# Fitting a nanobody to an NlpC/P60 domain

An arginine stands out at this site on the NlpC/P60 domain-containing protein from Moraxellaceae. Its side chain offers a binder a positive charge, hydrogen-bond donors and a flat face to lean against. Nothing here is measured: the structures and the effects of every swap are computed predictions.

The target sequence is: MWDAIKYDADKYCCEHFLIDAYKHYTGIDISNKLLTSGFFSASNLRQFVPVIEPSQHTIVLFRDKGKAHVGLWIDGRVLHLEPQGVVWQPLDYIKRDFDRVVFYELSE

The starting nanobody is: DVQLVESGGGLVQPGGSLRLSCAASGDLGSNSIMGWYRQAPGKQRELVATIVYRGQTSYADSVKGRFTISRDNAKNTVYLQMNSLRPEDTAVYYCNAEVSLTLWSEVDYWGQGTLVTVSS

The two are predicted to dock like this:
Amino acid sequence: MWDAIKYDADKYCCEHFLIDAYKHYTGIDISNKLLTSGFFSASNLRQFVPVIEPSQHTIVLFRDKGKAHVGLWIDGRVLHLEPQGVVWQPLDYIKRDFDRVVFYELSE
Amino acid sequence: DVQLVESGGGLVQPGGSLRLSCAASGDLGSNSIMGWYRQAPGKQRELVATIVYRGQTSYADSVKGRFTISRDNAKNTVYLQMNSLRPEDTAVYYCNAEVSLTLWSEVDYWGQGTLVTVSS
């Protein structure tokens, strides 16, 4: 399904994969909210709301000093892109490498 | 820049109640997460409760059933209702707001703290 996807630090990494996976599962293209204005625009960020517990298609954001990572909550696990390729892993596996995990959903 | 101002701390007897308030000087937005932390003398700061913009909450095990966090988004204010207080709840209580600025960055706002002392 995702076997052809390859990590490229300059061209295609976890946020690009998130956009593609989100569109695949939901039909919604979030690239305008993430890439053209980026997450650096406060108005775009206000279209996503945090939730305490993840559900299907919840965006999972991992943070640590100097790094961040994103994935998509699918069937109880996180679908995300690592340098080795696309993986589908339990949250506890991934969060060991980060200080903070936040769950976001599109507000509308 | 947003400032957080706590109020409502004080001295209370065991079994008593206090309500903490934390007002933000500006709109934090719907992507904000607010919470309360506490630090007792000689201990590390610990998370007490969090609340997201939509009203979902999470609590530390030590306070479940006794403390209630709530949020008034129109007033940019978060509250902590503390009931059945025990001496181990004695600490400086800090208000926190976390706001994501980008996918890669966030800002944490902290209040200066309000002292809660539970003693007979």

Numbering runs sequentially along each chain, without an antibody scheme. The arginine is target Arg63, and the binder's CDR3 loop surrounds it. CDR1 lies near target Leu45 and Pro50, while CDR2 follows the stretch from Val49 to Ile52. Every swap is in the binder and is made on the running best.

## S30D, R54T, L101Y and L103G

What happens when S30D, R54T, L101Y and L103G alter all three loops? Predicted binding is much weaker, and the design cannot be placed reliably.

Beforehand, binder Ser30 and Arg54 hydrogen-bond to the target backbone at Arg46 and Ser107, respectively. Binder Leu101 only grazes the surface, but Leu103 nestles against target Phe39, Leu61 and Val70. Glycine cannot cover that hydrophobic patch, a plausible cost, though any of the swaps could contribute.

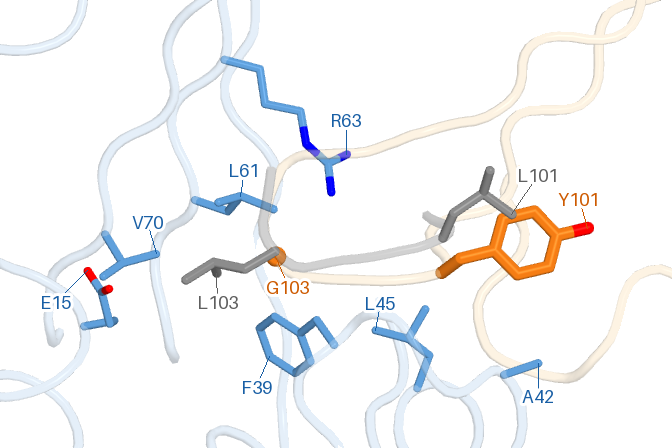
L103G and L101Y are laid onto the earlier pose, old side chains gray and new ones orange, with target residues including Phe39, Leu61 and Val70 in blue. Only one of the repeated predictions is pictured each time, with dashes for its possible hydrogen bonds; only those that persist from model to model count as bonds in the text.

## S100K

Does CDR3 benefit from S100K? No, the swap is predicted to be deleterious. Binder Ser100 hydrogen-bonds to target Arg63 and Tyr104. The lysine's placement is uncertain, but its positive charge would probably be repelled by the arginine.

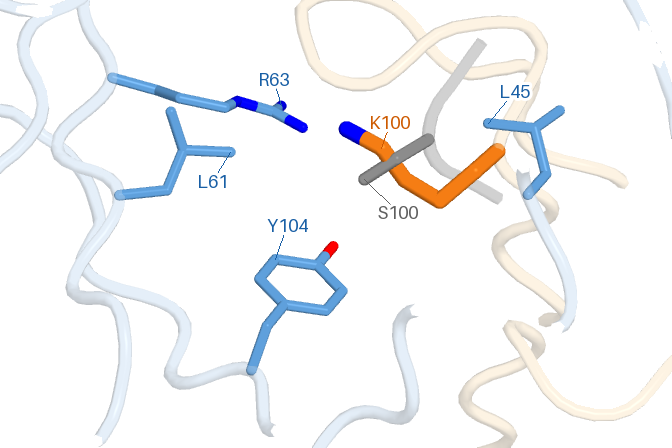
S100K is shown with target Leu61, Arg63 and Tyr104.

## S100F, T102W, L103A and W104K

How does the loop fare with S100F, T102W, L103A and W104K? The design is predicted to bind worse, and no dependable arrangement emerges.

In the running best, binder Thr102 touches target Phe40, and binder Trp104 rests against target Glu15 and Ala68. The swaps remove Ser100's hydroxyl, shorten Leu103 and move aromatic bulk along the loop, and their effects cannot be separated.

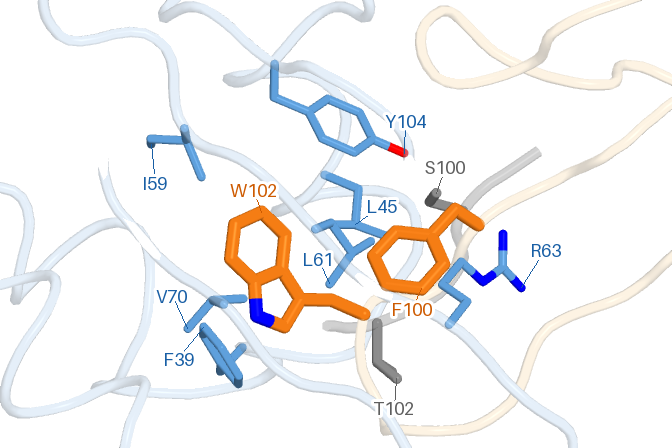
T102W and S100F appear near target Phe39, Leu61, Arg63 and Tyr104.

## S100D and E106Y

What about S100D with E106Y, which relocates a negative charge within CDR3? The modelled interface improves, and this design becomes the running best.

Binder Asp100 keeps serine's hydrogen bond to target Tyr104 and forms a salt bridge with Arg63. Binder Tyr106 gives up glutamate's bridge to that arginine but still lies against it, and also touches and hydrogen-bonds to target Arg100. Binder Asp108 gains a salt bridge to Arg100 too. The pair seems to engage the target's arginines more fully.

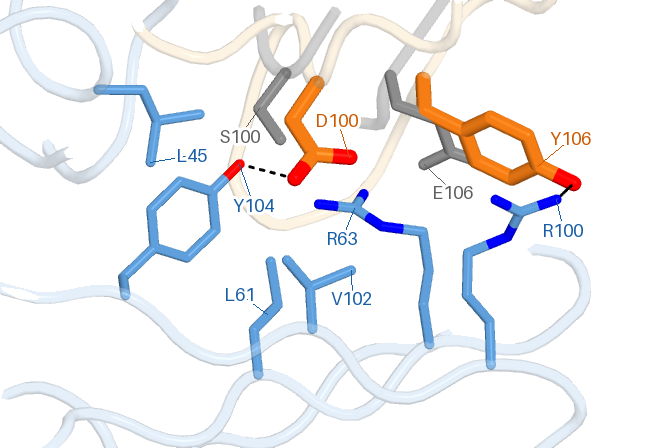
S100D and E106Y are drawn with target Arg63, Arg100 and Tyr104.

## V52R

Can CDR2 accommodate V52R? The swap is predicted to destabilize the complex severely, leaving its geometry unresolved. Binder Val52 sits against target Pro50, Val51 and Ile52. A long, charged arginine probably fits poorly on this nonpolar stretch.

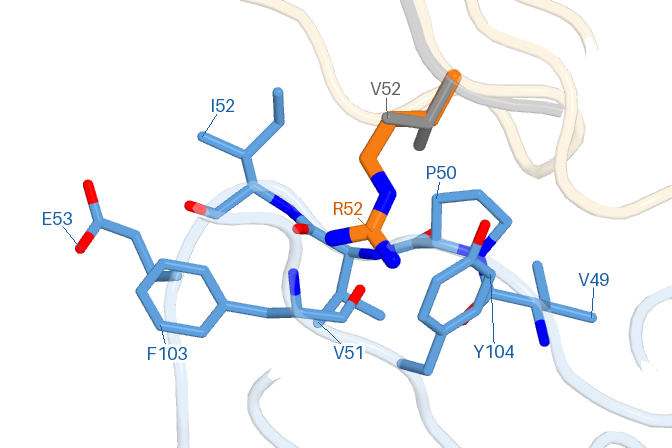
V52R is laid onto the earlier pose beside target Pro50, Val51 and Ile52.

## T57I and S105W

Do the bulkier side chains of T57I and S105W help? Predicted binding is far weaker, with no trustworthy placement.

Binder Thr57 only brushes target Ile52, while the backbone of binder Ser105 hydrogen-bonds to Arg63. Tryptophan could in principle keep a backbone bond, so the contacts do not explain the loss, though a distorted CDR3 is possible.

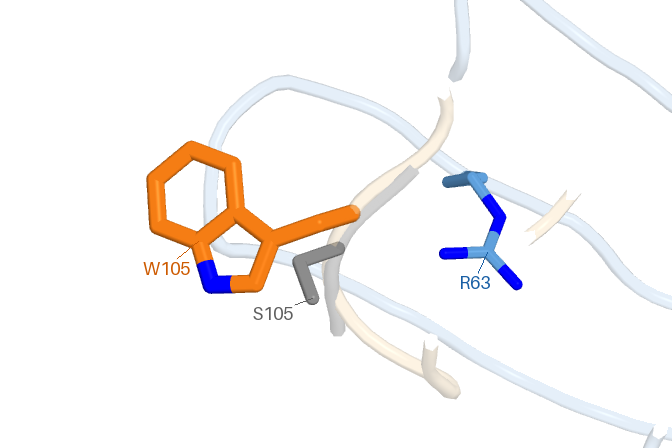
S105W is shown next to target Arg63.

## N31M, I33L, T57M and S105W

And if N31M and I33L in CDR1 accompany T57M and S105W? The design is predicted to bind much worse, and its position is again uncertain.

Beforehand, binder Ile33 leans on target Pro50, while binder Asn31 and Thr57 make only glancing contact. Sharing S105W with the previous design makes the tryptophan a suspect, but it is never tested alone.

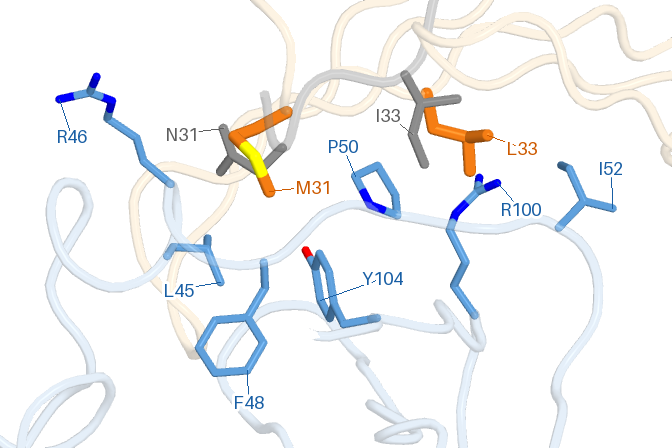
N31M and I33L appear with target Leu45, Phe48 and Pro50.

## S58N and L103A

What follows from S58N with L103A? The pair is predicted to be strongly deleterious and yields no convincing complex.

Binder Ser58 touches target Ile52. Binder Leu103 lies against target Phe40 and Ala68, and its backbone bonds to Phe40 and Arg63. Each design that shortens this leucine loses ground, which suggests that it anchors the loop, although other swaps always come with it.

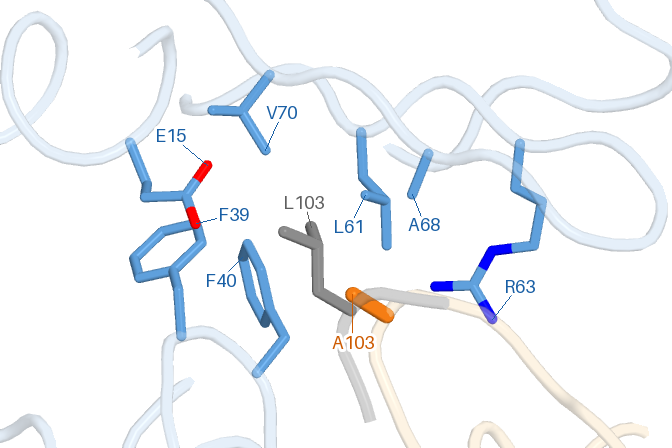
L103A is drawn among target Phe40, Leu61, Arg63 and Ala68.

## D100M

Does removing a charge with D100M matter? The swap is predicted to be neutral, so aspartate stays.

Methionine loses the salt bridge to target Arg63 and the hydrogen bond to Tyr104, settling against target Phe48 and Tyr104 instead. The backbones of binder Thr102 and Leu103 also release Arg63, but binder Glu98 now bridges to it, and binder Trp104 reaches target Val70. The new contacts apparently offset the lost ones.

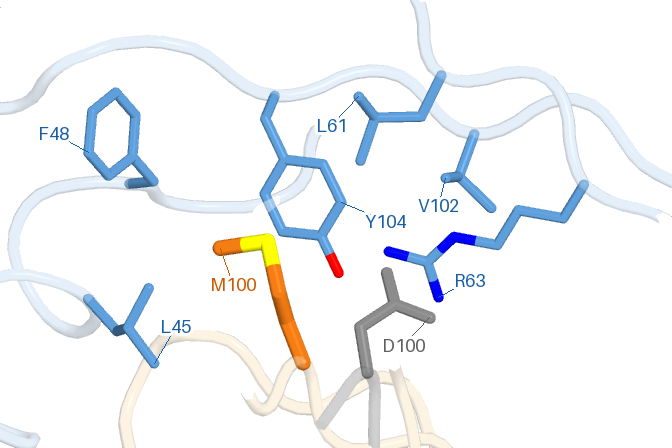
D100M is shown with target Phe48, Arg63 and Tyr104.

## E98Y

What does E98Y do at the base of CDR3? It is predicted to stabilize the complex greatly and is carried forward.

Binder Glu98 forms a salt bridge with target Arg100. Tyrosine gives that up, but lies against target Arg100 and Val102 and hydrogen-bonds to Arg63. A ring with a polar tip probably suits this mixed surface. Elsewhere, binder Asn31 and Asp100 gain contact with target Phe40, and binder Thr102 with target Ser37.

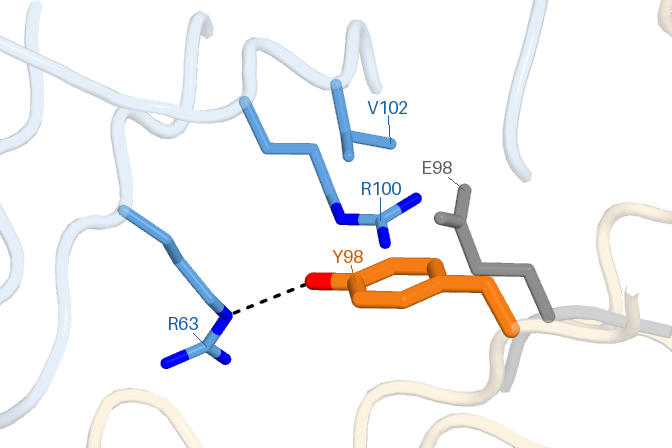
E98Y appears beside target Arg63, Arg100 and Val102.

## Q56D

How does CDR2 respond to Q56D? Predicted binding is about the same, and the swap is not kept.

Binder Gln56 touches target Val51 and Ile52 and hydrogen-bonds to the latter's backbone. The shorter aspartate merely touches Ile52, while binder Asn31 settles against target Phe40. Glutamine's extra contacts seem dispensable or readily offset.

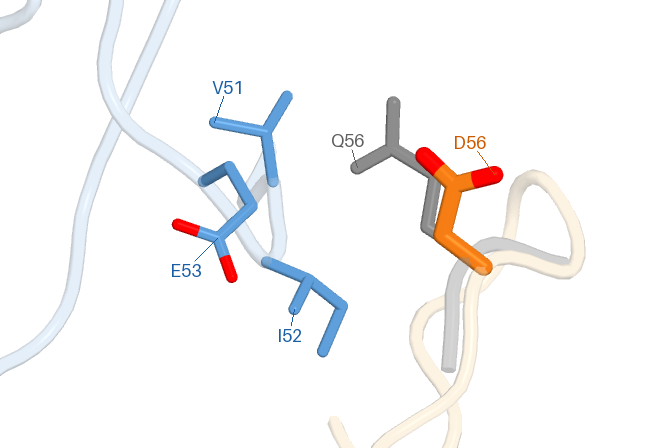
Q56D is drawn with target Val51, Ile52 and Glu53.

## Q56D and T102S

Is Q56D any different alongside T102S? The pair is predicted to be neutral too, leaving the running best unchanged.

The aspartate behaves as before. Binder Ser102 loses threonine's contact with target Ser37 but keeps the backbone bond to Arg63, so the missing methyl group appears to matter little.

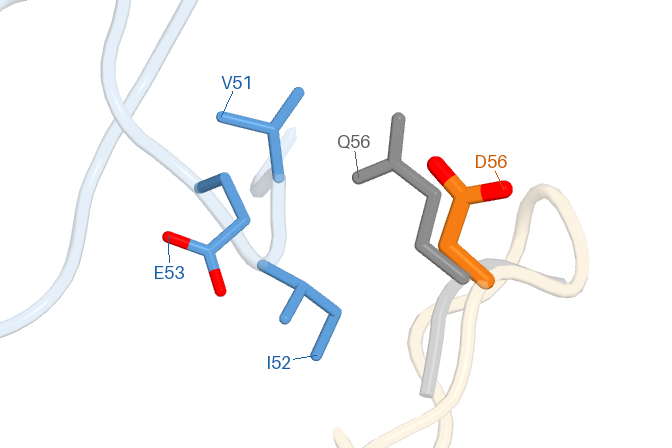
Q56D is shown in this paired design near target Val51, Ile52 and Glu53.

## Y98L, D100Y, T102V and Y106W

What if Y98L, D100Y, T102V and Y106W make CDR3 more hydrophobic? The design is predicted to bind far worse, and its contacts cannot be assigned with confidence.

Each replaced residue contacts target Arg63. Leucine lacks the hydroxyl of binder Tyr98, and tyrosine lacks the charge of Asp100. Stripping the arginine of polar partners while adding bulk may explain the result.

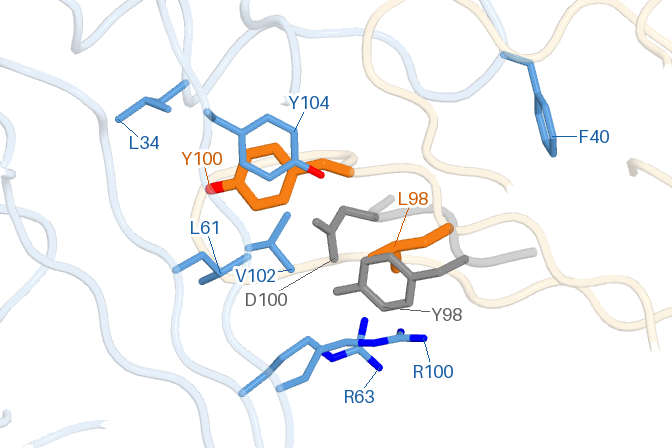
D100Y and Y98L appear with target Phe40, Arg63, Arg100 and Tyr104.

## V52L and Y106D

Where do V52L and Y106D lead? The modelled interface deteriorates, and neither swap is kept.

Binder Leu52 touches the same target residues as valine, and binder Asp106 adds a salt bridge to Arg63. However, binder Gln56, Ser58 and Tyr98 lose contact with target Val51, Ile52 and Val102, respectively. The larger leucine may nudge CDR2 outward, though losing the tyrosine ring could also matter.

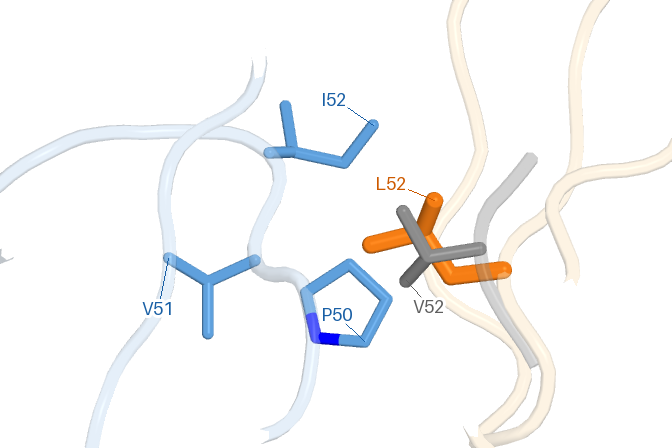
V52L is drawn against target Pro50, Val51 and Ile52.

## I33L, S58K, T102S and W104D

What comes of I33L, S58K, T102S and W104D together? Predicted binding is stronger, and all four enter the running best.

Binder Leu33 keeps contact with target Pro50 and Val102, and binder Lys58 with target Ile52. Binder Ser102 lets go of target Ser37, while binder Asp104 loses tryptophan's contact with target Glu15 and only skims the surface. Meanwhile, binder Asn96 hydrogen-bonds to target Arg100, binder Asp100 reaches target Leu61, and binder Leu103 bonds backbone to backbone with target Ala68. The benefit may come from CDR3 reseating itself, but no single swap can claim it.

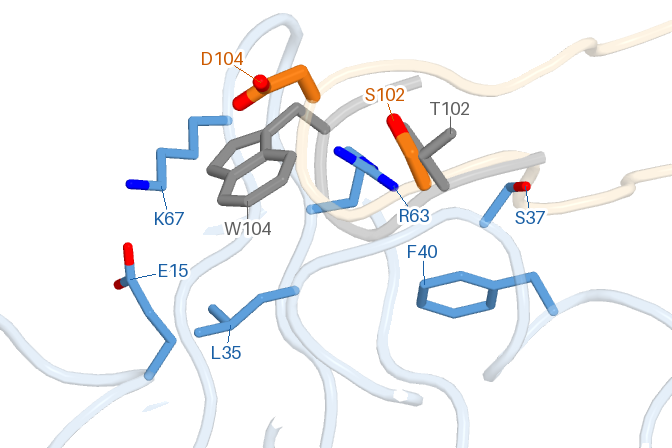
T102S and W104D are shown with target Glu15, Ser37, Arg63 and Lys67.

## D100V

How is D100V received? It is predicted to destabilize the complex sharply, with no reliable placement, so aspartate stays.

Binder Asp100 bridges to target Arg63, hydrogen-bonds to Tyr104 and touches Phe40 and Leu61. Since methionine is tolerated in an earlier design, lost charge is an incomplete explanation. Valine's branching near the backbone may strain the loop, or the charge may matter more now that binder Glu98 is gone.

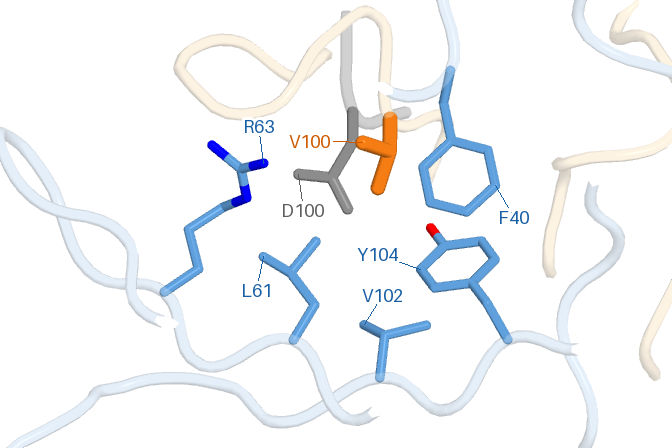
D100V appears among target Phe40, Leu61, Arg63 and Tyr104.

## The resulting design

The best design overall carries I33L, S58K, E98Y, S100D, T102S, W104D and E106Y. It is predicted to bind far better than the start, with a confidently modelled interface.

Its sequence is: DVQLVESGGGLVQPGGSLRLSCAASGDLGSNSLMGWYRQAPGKQRELVATIVYRGQTKYADSVKGRFTISRDNAKNTVYLQMNSLRPEDTAVYYCNAYVDLSLDSYVDYWGQGTLVTVSS

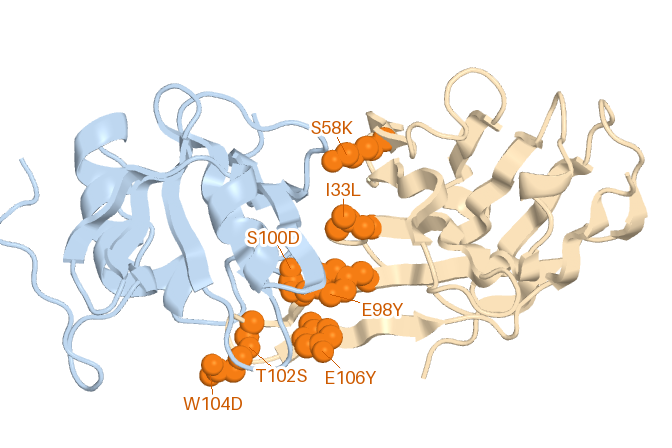
The whole complex shows the target in pale blue and the binder in pale orange, with side chains that differ from the start as orange spheres.

## What this target wants

The predictions favor a CDR3 that surrounds target Arg63 and Arg100 with acids, tyrosines and backbone hydrogen bonds. Binder Tyr98 has the clearest individual support. Asp100 and Tyr106 help as a pair, and Asn96 and Asp108 add polar contacts. Nonpolar contact also appears important, with binder Leu103 against target Leu34 and Phe40, and a compact valine at binder position 52 against target Pro50 to Ile52.

Binder positions 56 and 102 tolerate modest polar swaps. The predictions disfavor arginine at binder position 52 and lysine or valine at 100. Less certainly, because those swaps never come alone, they also disfavor shortening Leu103 or placing tryptophan at 105.